Biochemist: The target is a chemotaxis phosphatase CheX-like domain-containing protein from Sorangium: MNSESWDRIHEELASSCVHLFRDNGVELRRLDDGTSEATPGNAVVSFIGFTGDHLRGSLTIVAPVALITRSHPLREQREIDEDMVCDWASELANQLLGRVKNRLRHLGLVIVLSTPSAAIGEHLRAREEQSEGFRRLLFAAGNDRLVVLFDALAPDGALELEEVNMPEPQPEGEVLLF

The starting minibinder is: MLEIELRFGDDYYLYINIDEDDEEVEIEQGFDDVRIRVVELSGSGEEILKSALRIIKKFLEQVDDDDDLTIEVEIDDD

Structural biologist: All structures and binding effects here are computed rather than measured, and may be mistaken.

Biochemist: What does V34K do in the binder's fourth strand?

Structural biologist: It is predicted to be neutral, so the starting design remains the incumbent. Valine rests against target R56, whereas lysine only grazes it. That packing seems dispensable.

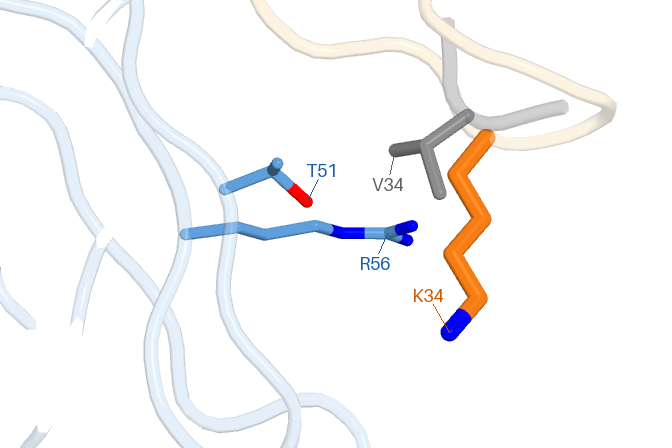
V34K near target T51 and R56, with the old side chain gray, the new one orange and target residues blue. Dashes in these pictures mark polar contacts in a single prediction; only those that persist from model to model count as bonds in the text.

Biochemist: And I55L, in the binder's helix?

Structural biologist: The modelled interaction is about as strong as before, and the incumbent stays. Isoleucine lies against target F47, while leucine brushes F47, S117, A118 and A119. Either hydrophobic shape appears acceptable.

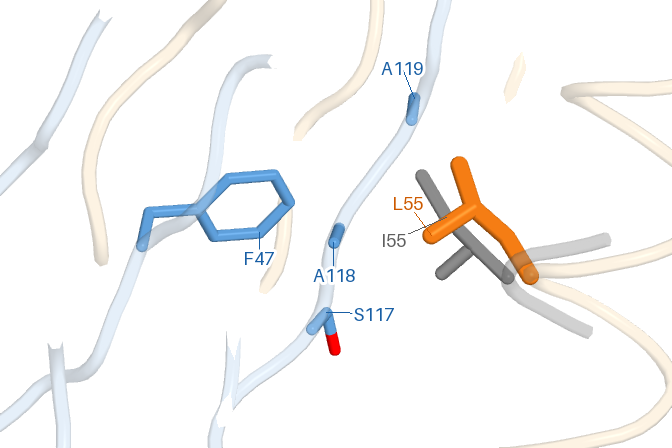
I55L with target F47, S117, A118 and A119.

Biochemist: What about I75E, in the fifth strand?

Structural biologist: It is predicted to be tolerated, without displacing the incumbent. Neither side chain makes lasting contact with the target. Binder Q29 gains a hydrogen bond to target S117 and binder R54 a salt bridge to target E82, as with I55L, to no evident benefit.

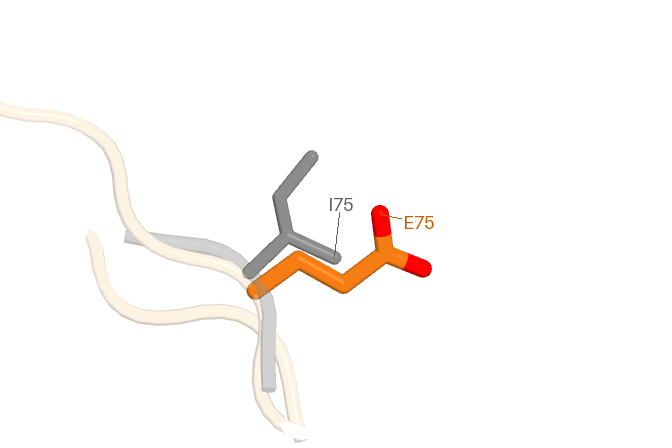
I75E, with no target residue close enough to draw.

Biochemist: How does E40T fare, back in the fourth strand?

Structural biologist: The modelled interaction gets much stronger, making this the incumbent. Threonine keeps the backbone hydrogen bonding and packing with target R127, although glutamate's salt bridge goes. Binder Q29 now bonds to the backbone of target G49, and binder R54 pairs with target E82. Threonine's branched side chain favors strands, so it may steady the backbone pairing.

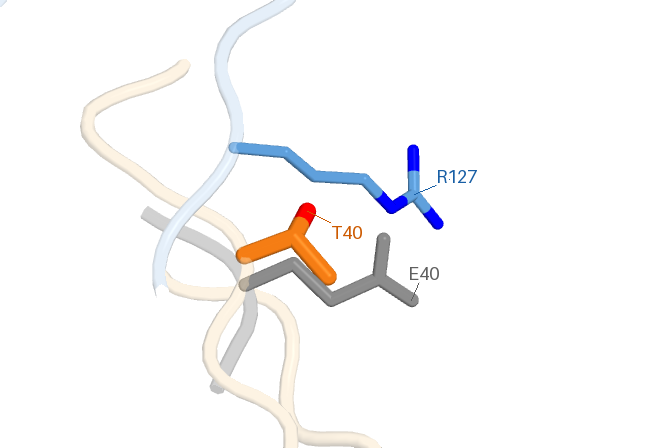
E40T beside target R127.

Biochemist: What happens with R37Y+V39R+S42W, all along that strand?

Structural biologist: This variant underperforms badly in silico and is dropped. The binder shifts position. Tyrosine lies against target R127 and E129 but loses the salt bridge to E129. Arginine gives up valine's packing with target F47 and A126 and approaches the like-charged R125. Tryptophan meets target I120 and G121, without serine's backbone bond to R125. Disturbed strand pairing may contribute, but no mutation is isolated.

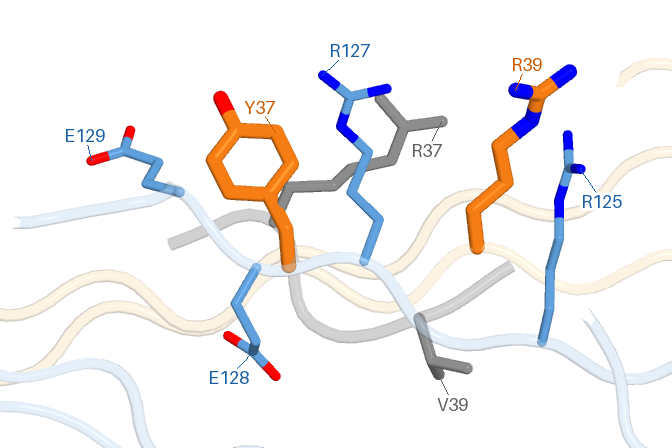
V39R and R37Y near target R125, R127 and E129, with the old binder laid onto the new pose.

Biochemist: And Q29Y+R37L+E47Q, spanning two strands and the helix?

Structural biologist: The set is predicted to be very damaging, so we keep the incumbent. The binder moves again, with leucine settling against target F47 and S58 instead of E129. Tyrosine loses glutamine's hydrogen bonds to target G49, S114 and T115, and the new glutamine loses glutamate's to the backbone of target E122 and H123. Those lost polar anchors could explain it.

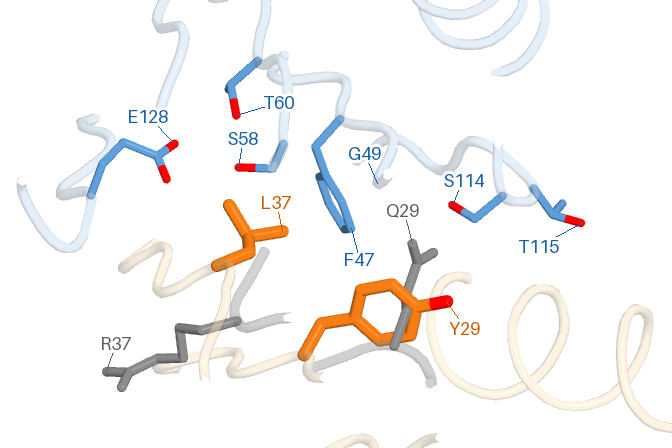
Q29Y and R37L with target F47, G49, S58, S114 and T115.

Biochemist: What does Q29N+R37G+V39K give?

Structural biologist: It is predicted to be beneficial, and all three mutations enter the incumbent. Asparagine keeps the bond to target T115's backbone. Glycine removes a positive charge near target R127, along with the salt bridge to E129. Lysine preserves packing with target F47, hydrogen-bonds to T60 and R127's backbone, and forms a salt bridge with D151. A long carbon chain with a charged tip suits that mixed surface, though the credit cannot be divided.

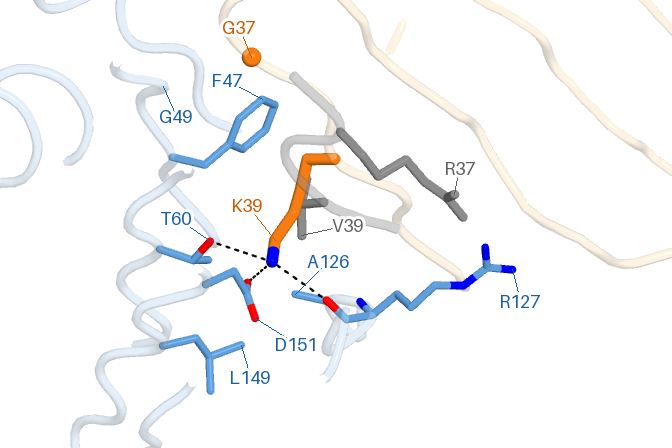
V39K and R37G with target F47, G49, T60, R127 and D151.

Biochemist: How about E24D+T40E+I55V?

Structural biologist: The modelled interaction gets far weaker, with no reliable placement of the binder, so these are discarded. In the incumbent, binder E24 forms a salt bridge with target R127, and binder I55 meets target S117. Shorter side chains might fall short of both, and the variant also undoes the favorable E40T.

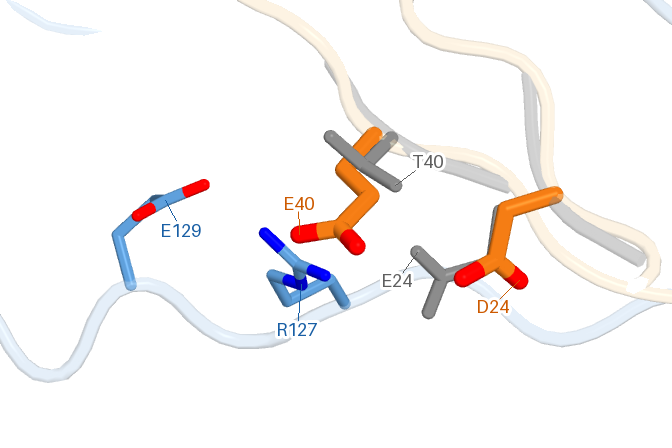
T40E and E24D near target R127 and E129, with the variant laid onto the incumbent's pose.

Biochemist: And E24D+L41R+S42N?

Structural biologist: That combination is predicted to be highly deleterious and is not kept. Its docking is too uncertain to read new contacts. Besides shortening E24, it replaces the binder's leucine against target A126 and the serine paired with target R125's backbone. Another arginine near target R125 and R127 might be unwelcome.

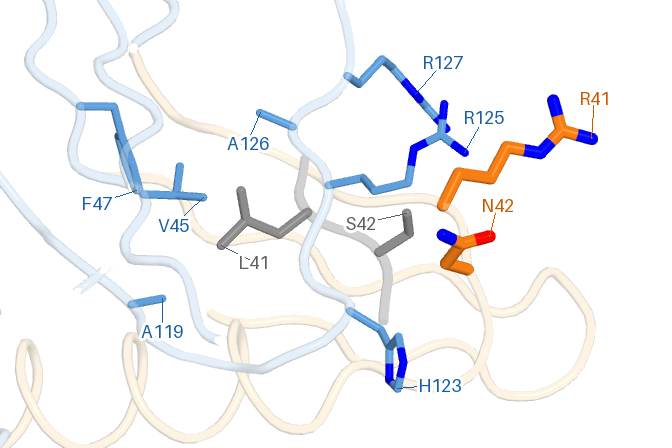
L41R and S42N near target R125, A126 and R127, with the variant laid onto the incumbent's pose.

Biochemist: What comes of V38I+T40I+K50E?

Structural biologist: It heavily underperforms the incumbent in silico. The isoleucines keep their predecessors' contacts, with target S58 and R127 respectively. The helix mutation removes a salt bridge to target E82, while binder R54 switches from target D87 to E82. Reversing a charge facing this acidic patch is a plausible, unproven cause.

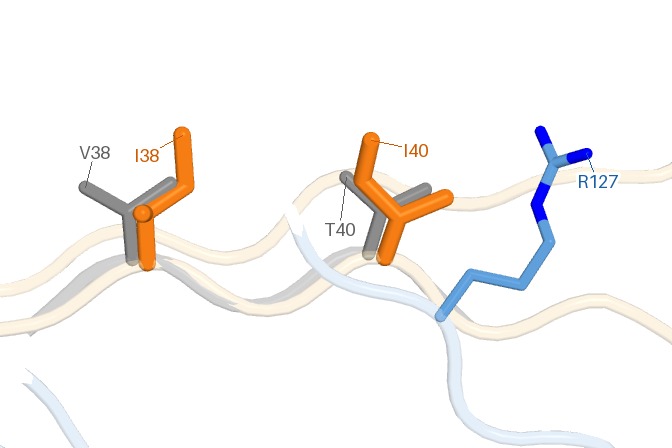
T40I and V38I with target R127.

Biochemist: What about I27G+S51T+K58F?

Structural biologist: The modelled interaction becomes much weaker, and the incumbent stands. No dependable arrangement emerges. Glycine removes the third-strand side chain that lay against target F47, phenylalanine cannot replace lysine's salt bridge to target D87, and threonine adds bulk near target A119, I120 and L124. Any of these could matter.

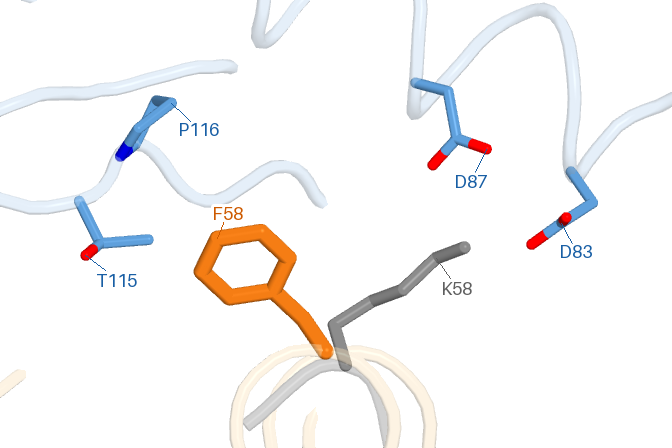
K58F near target D83, D87, T115 and P116, with the variant laid onto the incumbent's pose.

Biochemist: What does S42E do by itself?

Structural biologist: It is predicted to be neutral and is not adopted. Glutamate retains the backbone bond to target R125 and adds a salt bridge with target R127. An extra charge pair need not help, perhaps because water competes for both partners.

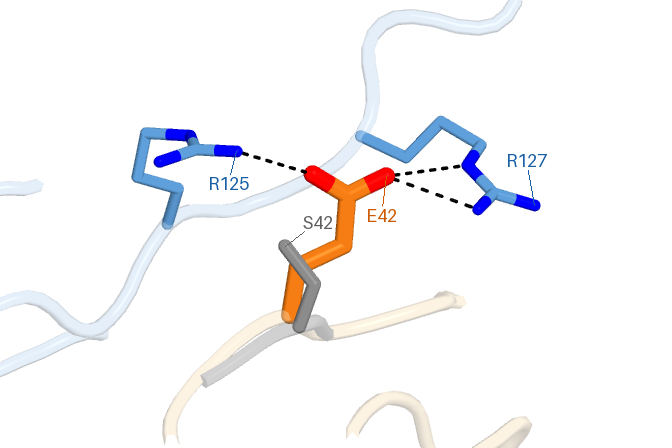
S42E with target R125 and R127.

Biochemist: And R54Y, in the helix?

Structural biologist: The mutation is predicted to be severely damaging, so arginine stays. The binder no longer finds a convincing position. Arginine forms salt bridges with target D83 and D87, bonds to D83's backbone and lies against C86. Tyrosine offers bulk without the charge this acidic helix seems to need.

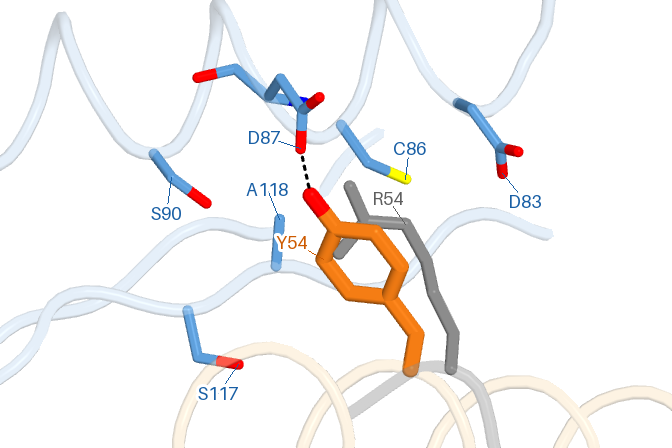
R54Y with target D83, C86 and D87.

Biochemist: How does E24Y+E47L+S51D do?

Structural biologist: It underperforms the incumbent by a wide margin in silico, and its placement is unresolved. Tyrosine cannot make the salt bridge to target R127, and leucine's side chain cannot hydrogen-bond to target E122 and H123. Aspartate brings charge toward the nonpolar target residues A119, I120 and L124. These are all possible costs.

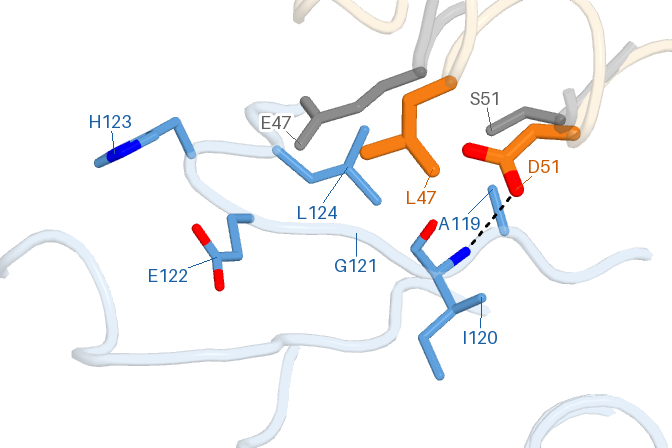
E47L and S51D with target A119, I120, E122, H123 and L124.

Biochemist: What about K58H?

Structural biologist: The modelled interaction gets far weaker, so lysine is retained. The salt bridge to target D87 becomes a hydrogen bond. Elsewhere, binder R54 trades target D87 for E82, and binder K39 loses its links to target D151 and R127. The cost may lie in that wider rearrangement.

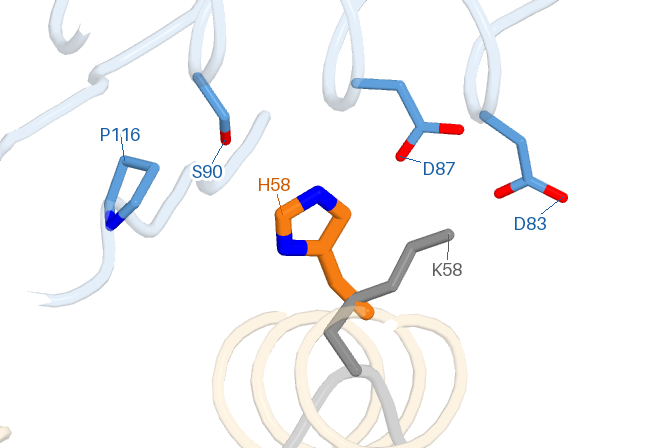
K58H with target D83, D87, S90 and P116.

Biochemist: And I27L+K50E+R54Q?

Structural biologist: Together they are predicted to be strongly deleterious, leaving the incumbent unchanged. There is no trustworthy model of the complex. Leucine reshapes the side chain that met target F47, while the helix loses positive charges facing target E82, D83 and D87. That fits the result for R54Y, though nothing is isolated here.

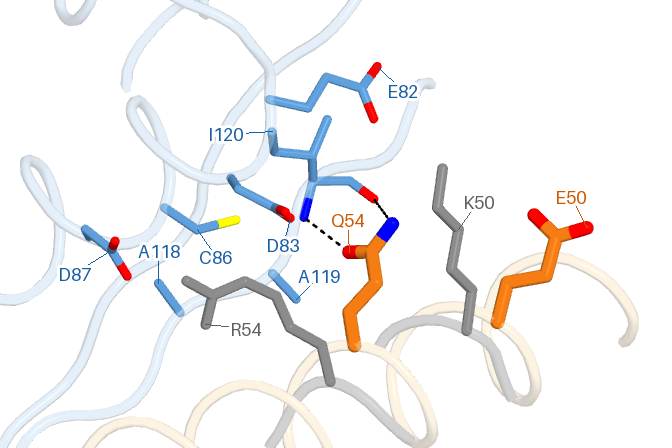
R54Q and K50E with target E82, D83, C86 and D87.

Biochemist: What happens with V38H+T40I+K58E?

Structural biologist: This variant is predicted to be tolerated, with no gain over the incumbent. Histidine skims target S58 and E129, and isoleucine keeps threonine's contacts with target R127. Glutamate sits near the like-charged target D87, which binder R54 also releases. The contacts don't explain why this passes when K58H does not. Since T40I is tolerated here, suspicion in V38I+T40I+K50E leans further toward K50E.

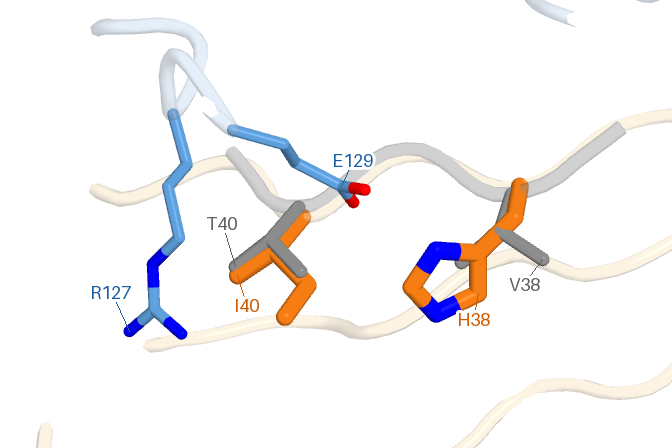
T40I and V38H with target R127 and E129.

Biochemist: And V38Y?

Structural biologist: It is predicted to be advantageous and becomes the incumbent. Valine only grazes target S58, and tyrosine adds a light touch on E129. Binder E47 gains a hydrogen bond to target H123, and binder R54 swaps target D87 for E82. The ring's own contacts are too slight to explain the gain.

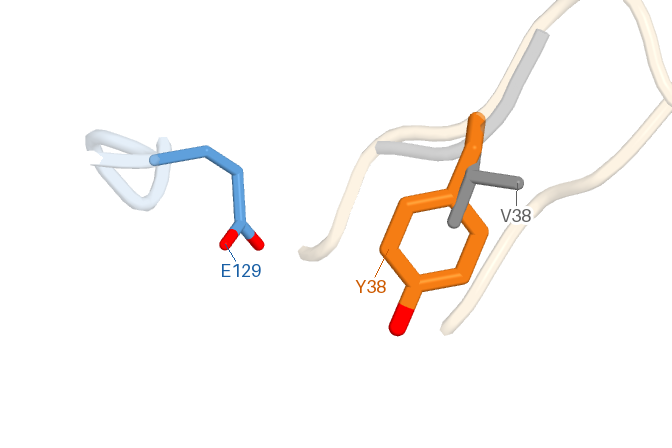
V38Y near target E129.

Biochemist: Which design comes out best overall?

Structural biologist: The one carrying Q29N+R37G+V38Y+V39K+E40T. It far outperforms the starting design in silico, with a confidently predicted interface: MLEIELRFGDDYYLYINIDEDDEEVEIENGFDDVRIGYKTLSGSGEEILKSALRIIKKFLEQVDDDDDLTIEVEIDDD

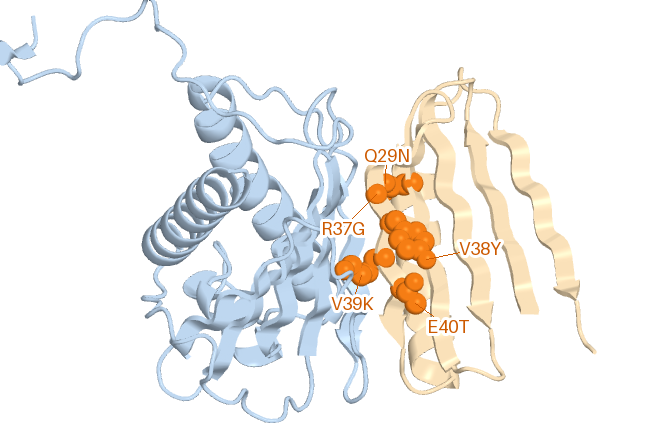
The final complex, with the target pale blue, the binder pale orange and side chains that differ from the start as orange spheres.

Biochemist: So what does this target want from a binder?

Structural biologist: The predictions favor a strand whose backbone pairs with target R125 and R127 through binder positions 42 and 40. Threonine does much better than glutamate at 40, and tyrosine better than valine at 38. Lysine at 39 reaches past target F47 to T60 and D151, though it arrives together with N29 and G37.

The favored design has hydrophobic side chains at binder 27, 36, 41 and 55, against target F47, F50, A126 and S117 respectively. Its polar anchors are binder N29 at target S114 and T115, binder E47 at target E122 and H123, and binder E24 at target R127. These roles rest mostly on contacts and combined mutations.

Facing the target's acidic E82, D83 and D87, the predictions favor arginine at binder 54 and probably lysine at 50. Lysine at 58 beats histidine, although the charge there is not always required. They argue against removing positive charge at 50 and 54, and more tentatively against stripping the polar anchors or placing arginine near target R125.